# Designing a minibinder against a response regulator receiver domain

The binder covers a mixed patch on its target, a response regulator receiver domain-containing protein. A helix presents tryptophan and leucine side chains beside a loop carrying proline and phenylalanine, with acidic residues on either side.

Target sequence: MYKKVLVIDDDEELLWLFETILNQEQIQTVTYHSGIPLADIIATAPDLVLLDVNIIGYKKSGVDICTEIKANKHLLHTPVLLVSGESDLNALAQRCGADDFIAKPFNIDYLMDKVKKLLT

Starting binder, a helical protein of 75 residues: SREERRRRIRREQRGEYRELRREYREEVEVLLEEFGGSEDPEIQDLLRRILRALAEEDFGDFQEIQRELERRLRQ

Predicted starting complex, target first:
Amino acid sequence: MYKKVLVIDDDEELLWLFETILNQEQIQTVTYHSGIPLADIIATAPDLVLLDVNIIGYKKSGVDICTEIKANKHLLHTPVLLVSGESDLNALAQRCGADDFIAKPFNIDYLMDKVKKLLT
Amino acid sequence: SREERRRRIRREQRGEYRELRREYREEVEVLLEEFGGSEDPEIQDLLRRILRALAEEDFGDFQEIQRELERRLRQ
């Protein structure tokens, strides 16, 4: 019934903001302030992954994680939205197969339009 | 080099904005606790706008909206 969004970003205040915004739209949110193994993403069974590119303190980037998601039989149809302050975000999204991207800082309405589109 | 200086400046600015977001989160949590259940459309609009200001890192707008919400607490 509720859609589930997994959010991976090392910025704990931003995770709180995502959770606050998404919960107001009645979207269930699971947050991690670091990257997680692919097995844990599978176990979460998200309908969408919001994924930071530069995950400080983790061994893989969001680009690497997205590449792994899209190479996995159980996850390849799960949309990935890259959320990042990195330059050339479009090129990074194309490289890893992300379904869309948004730059930080972001407009909430624009973010929610993308999230809702990807959840349908 | 010029590129190195630009990268350092951008990194420092990102750190400052992250820290400001950290400082303001507690304030927004209090406002959401006080006003989150309000049925007043003007209050709900202000709550949406303060979250927007935080997400967009428009901290001048954040402070204006915060002051407006605090003024309404006194009423």

At the start, the binder's first helix meets target D10, D11, E13 and W16, while its second helix and the following loop meet target T20 and the stretch from P105 to D109. Every structure and every effect on binding here is computed rather than measured. Each variant is made from, and compared with, the current lead, meaning the best design so far.

1. Is the A55→I variant a tighter or a looser binder than the starting design? Prediction: looser. Binder A55, in the second helix, rests against target F106 and I108. With isoleucine there is no reliable model of the complex, so crowding by the larger side chain is only a possible explanation.

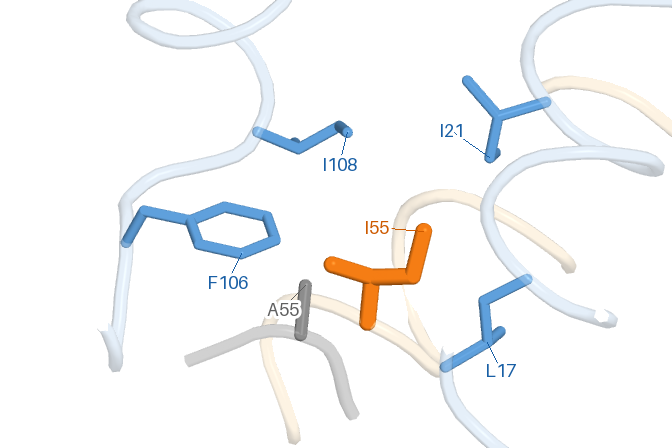
A55→I, with the old side chain in gray, the new one in orange, and target L17, I21, F106 and I108 in blue. Each close-up shows one of several predicted models, with close polar atoms joined by dashes; the text counts only contacts that most of the models share.

2. What does E56→Y do to target engagement? Prediction: probably weaker engagement. Binder E56, at the end of the second helix, touches target N107 and hydrogen-bonds to it. The variant cannot be placed with confidence; perhaps a bulky ring cannot reproduce that polar contact.

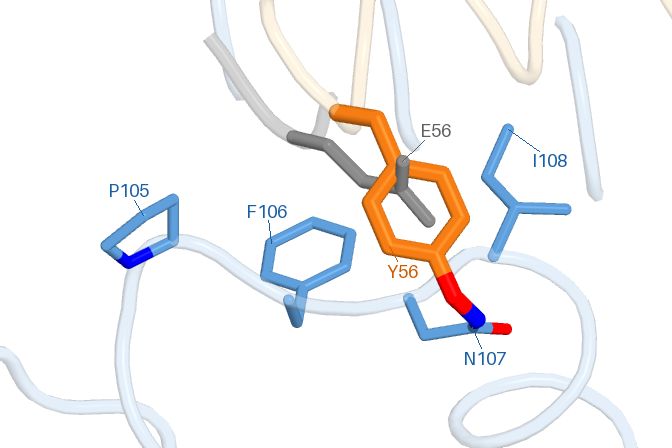
E56→Y beside target P105, F106, N107 and I108.

3. Does R48→H weaken binding? Prediction: no, it strengthens it greatly. Binder R48, in the second helix, has no lasting contact with the target, whereas histidine lies against target I108 and hydrogen-bonds to D109. The compact polar ring seems to suit both neighbours, although binder A55 loses touch with I108. This variant becomes the current lead.

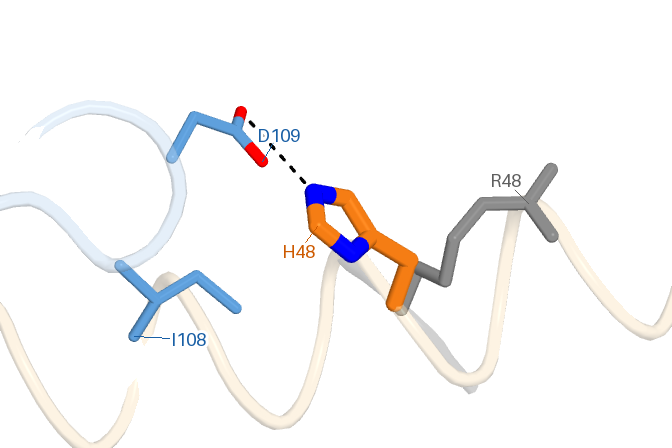
R48→H beside target I108 and D109.

4. With H48 in place, is A55→I neutral for binding? Prediction: no, it is very detrimental. Binder A55 now touches only target F106, and isoleucine again leaves the bound position uncertain. Extra bulk appears hard to accommodate in this setting, and alanine stays.

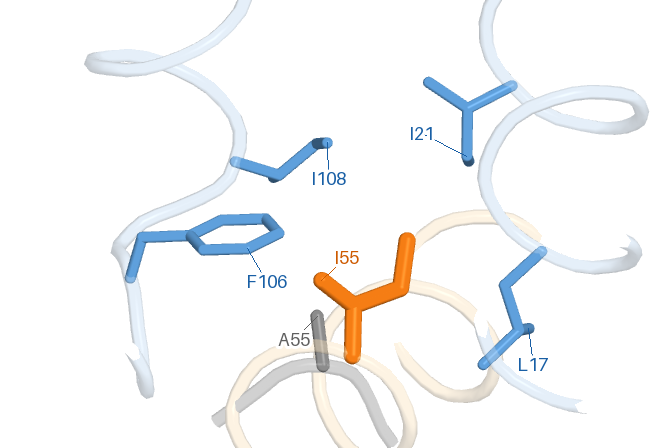
A55→I among target L17, I21, F106 and I108.

5. Do A55→T and L73→E together weaken or strengthen the association? Prediction: they weaken it. Threonine keeps the contact with target F106, hydrogen-bonds to its backbone and reaches L17, while binder L54 gains target W16 and L17. Binder position 73, in the third helix, makes no steady contact either way. The added contacts do not explain the decline, and neither substitution can be blamed alone.

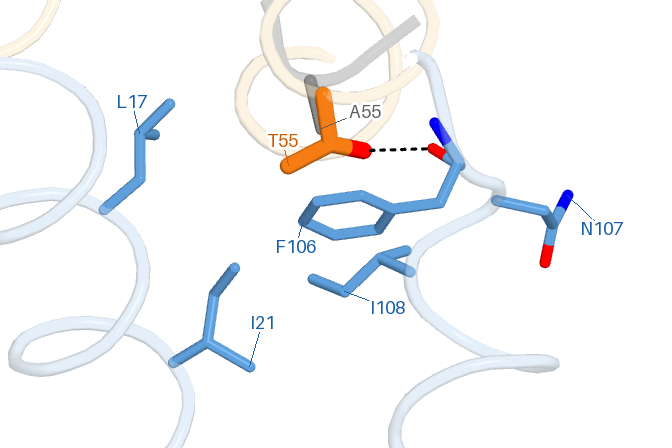
A55→T among target L17, I21, F106, N107 and I108.

6. Does R52→F make a tighter or a looser binder than the current lead? Prediction: much looser. In the current lead, R52 of the second helix leans on target I108. Phenylalanine yields no dependable complex, which suggests that a hydrophobic neighbour is not enough to make a rigid ring fit here.

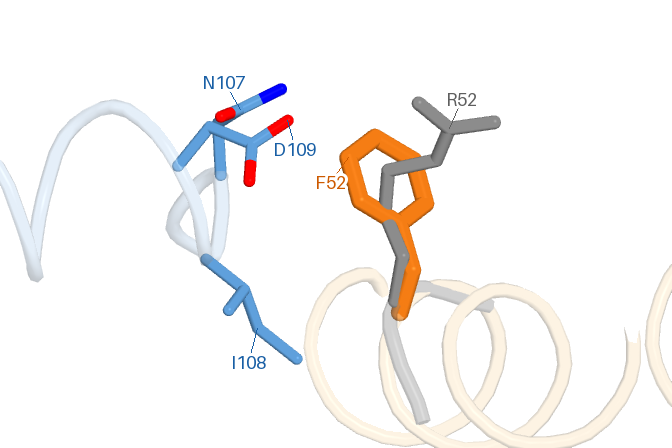
R52→F near target N107, I108 and D109.

7. How does R25→Q affect engagement? Prediction: probably much weaker engagement. Binder R25, in the first helix, forms a salt bridge with target E13 and lies against W16. Glutamine is shorter and uncharged, which may be why the variant finds no convincing placement.

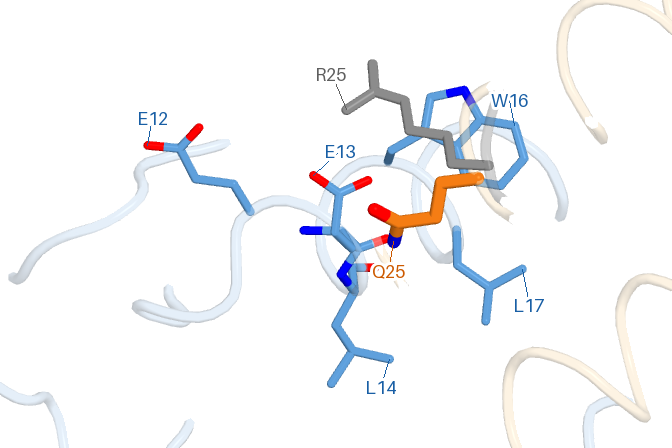
R25→Q, overlaid on the earlier design's pose, near target E13, W16 and L17.

8. Does R18→A weaken binding? Prediction: yes, severely. Binder R18, in the first helix, forms salt bridges with target D10 and D11, and alanine holds on to neither. Binder L51 gains a contact with target W16, but this apparently cannot make up for the lost charge pairing.

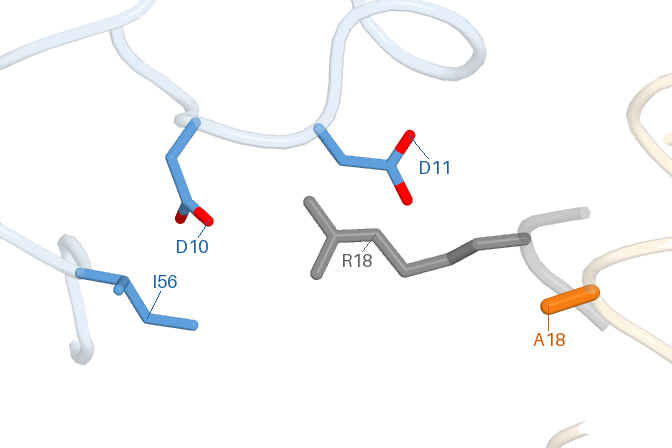
R18→A near target D10, D11 and I56.

9. Is the combination of R25→Q and E56→R neutral for binding? Prediction: no, it is highly detrimental. It replaces the side chains that pair with target E13 and hydrogen-bond to N107, and no trustworthy complex emerges. R25→Q already fares badly alone, so the part played by E56→R is unclear.

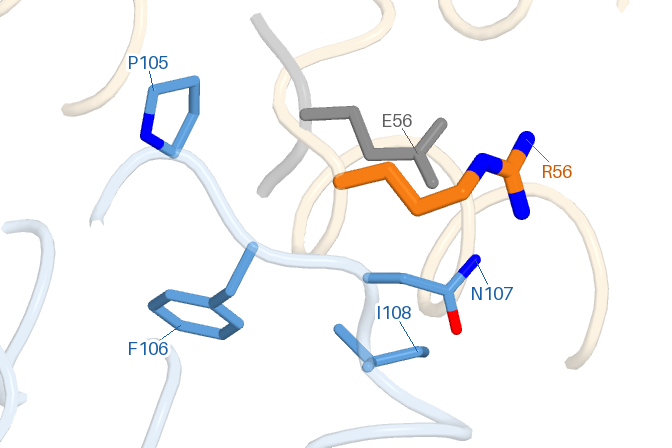
E56→R, overlaid on the earlier design's pose, beside target P105, F106, N107 and I108.

10. Do R52→Q and A55→I together weaken or strengthen the association? Prediction: they strengthen it. Glutamine keeps the contact with target I108 and adds hydrogen bonds to the backbone of F106 and I108. Where alanine touched only F106, isoleucine spreads across target L17, P105, F106 and I108. Binder R21, L51 and L54 gain contacts with target E13, W16 and L17 respectively, while binder E56 and E57 let go of target N107 and P105. Since isoleucine alone fares poorly, glutamine may allow a seating that has room for it. Both substitutions join the current lead.

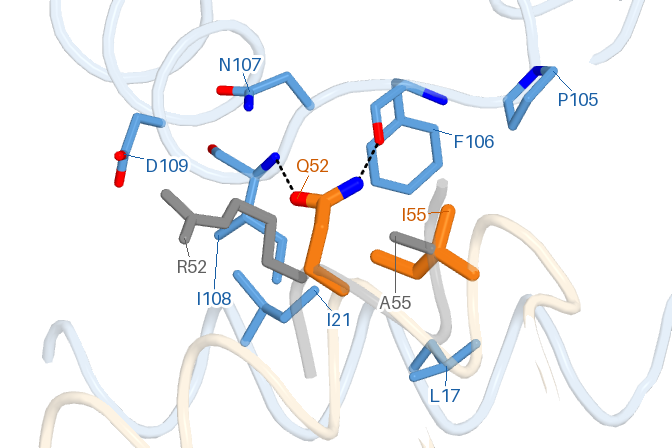
R52→Q and A55→I with target L17, I21 and P105 through D109.

11. Is the H48→I variant a tighter or a looser binder? Prediction: looser. Binder H48 sits against target I108, which isoleucine only grazes. Neither arginine nor isoleucine matches histidine at this position, suggesting that the flat, polar ring is the better fit.

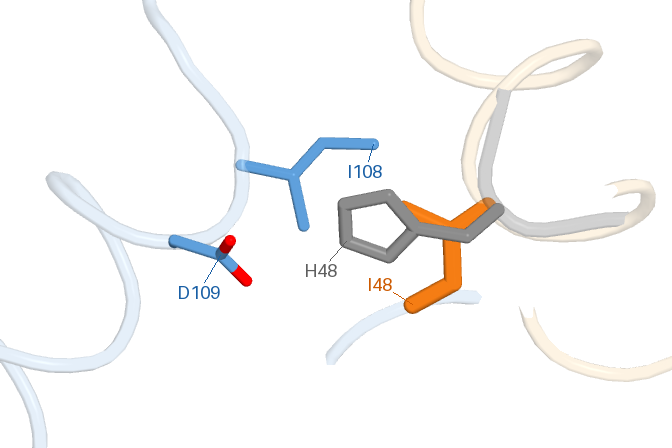
H48→I beside target I108 and D109.

12. What is the consequence of V28→A for engagement? Prediction: probably stronger engagement. Binder V28, in the first helix, presses on target W16, while alanine hardly reaches it. Binder R25 gains packing against target E13, so the smaller side chain may let the helix settle more favorably. A28 is carried forward.

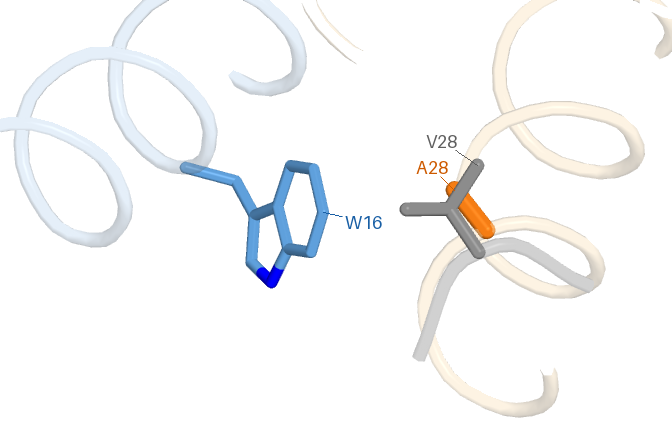
V28→A next to target W16.

13. Do L51→N and I55→R together weaken binding? Prediction: yes, greatly. In the second helix, binder L51 covers target W16, L17 and T20, and I55 covers L17, P105, F106 and I108. The variant has no well-defined bound position. Burying polar or charged groups on this largely hydrophobic surface is probably costly, though the two effects cannot be separated.

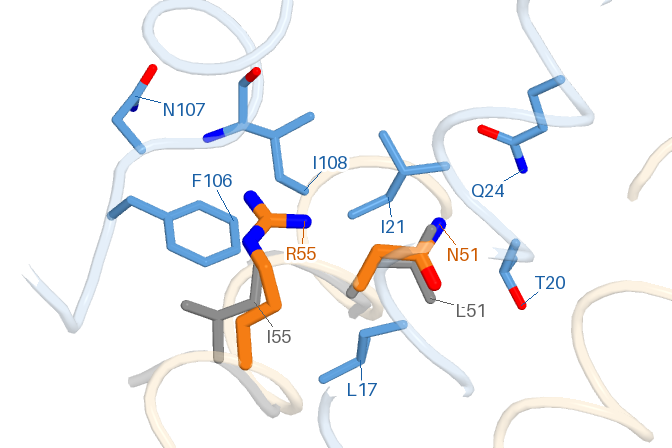
L51→N and I55→R, overlaid on the earlier design's pose, near target L17, T20, F106 and I108.

14. Is Q52→R a neutral change for binding? Prediction: no, it is strongly detrimental. The glutamine that hydrogen-bonds to the target backbone at F106 and I108 is gone, and the complex becomes uncertain. Because I55 remains, this isolates the importance of Q52 in the current lead and echoes the earlier variants that pair R52 with I55.

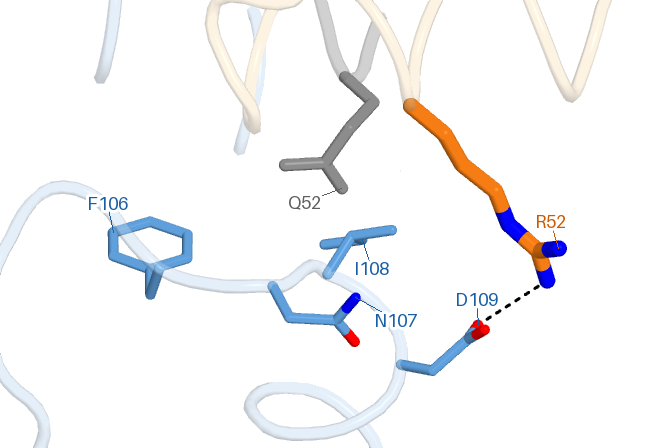
Q52→R beside target F106, N107, I108 and D109.

15. Does R25→M weaken or strengthen the association? Prediction: it weakens it. Methionine preserves the packing against target E13 and W16 but cannot form the salt bridge, and binder R21 also loses contact with E13. Taken with the glutamine variant, this suggests that position 25 benefits from positive charge as well as length.

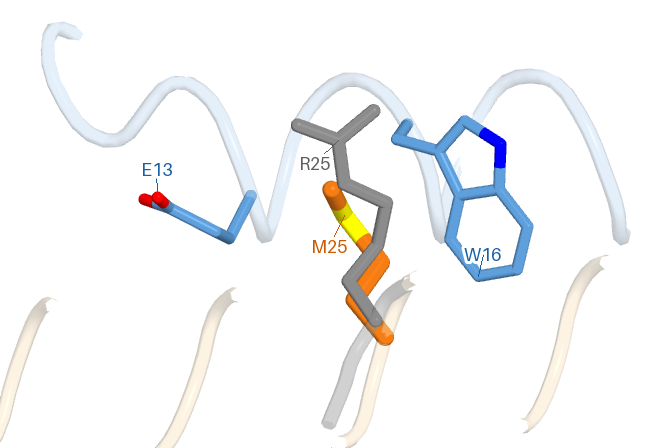
R25→M beside target E13 and W16.

16. Is the R22→H variant tighter or looser than the current lead? Prediction: neither; the expected affinity is about the same. Binder R22, in the first helix, only brushes target E13, whereas histidine rests on it and forms a hydrogen bond. The new contacts bring no clear benefit, and R22 stays.

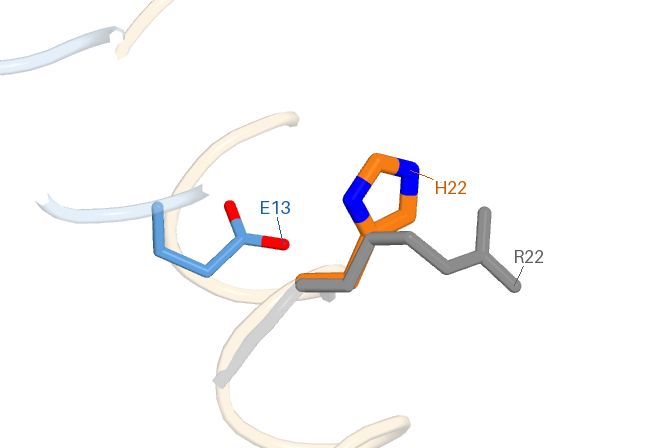
R22→H next to target E13.

17. What does E29→S do to engagement? Prediction: probably no change. Binder E29, in the first helix, touches target W16 and hydrogen-bonds to it, while serine scarcely reaches the ring. That interaction may be dispensable because other binder residues also cover W16. The current lead keeps E29.

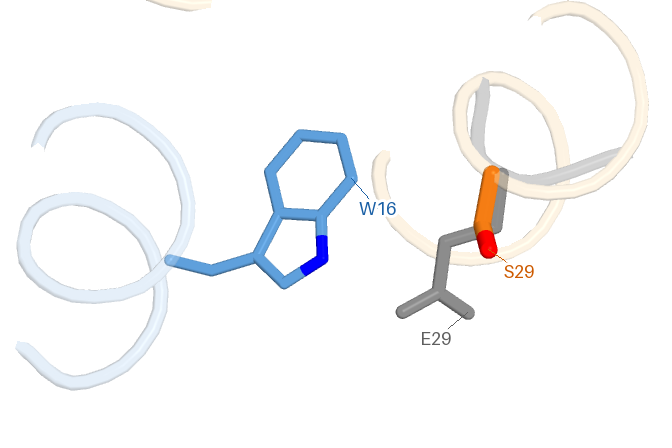
E29→S next to target W16.

The best design overall is variant 12, which carries V28→A, R48→H, R52→Q and A55→I and is predicted to bind far better than the start.

Final sequence: SREERRRRIRREQRGEYRELRREYREEAEVLLEEFGGSEDPEIQDLLHRILQALIEEDFGDFQEIQRELERRLRQ

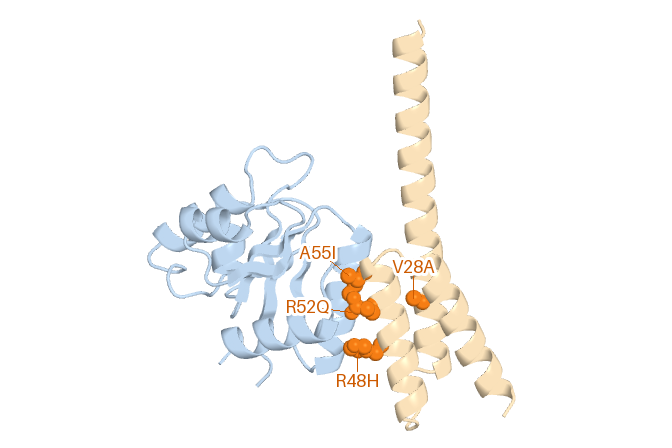
The final complex, with the target in pale blue, the binder in pale orange, and side chains that differ from the start as orange spheres.

So what does this target want from a binder? Along the binder's second helix, the predictions favor hydrophobic side chains at 51, 54 and 55, gathered around target L17 and extending to W16 and F106. Beside them they favor compact polar residues: histidine at 48 for target I108 and D109, and glutamine at 52 for the target backbone. Isoleucine at 55 is favored only in the company of that glutamine, so the two are best considered as a pair.

Along the first helix, the predictions favor arginines facing the target's acidic residues. In the final model, binder R21 pairs with target D11, and binder R25 with target E13. Binder R18 matters where it is tested, although it is not among the final model's main contacts. Around target W16, a small residue is preferred at binder position 28, while L32 and E29 rest against the ring. Positions 22 and 29 tolerate the substitutions tried.

The predictions argue against removing the positive charge at 18 or 25, against phenylalanine at 52, tyrosine at 56 or isoleucine at 48, and against making 51 and 55 polar together.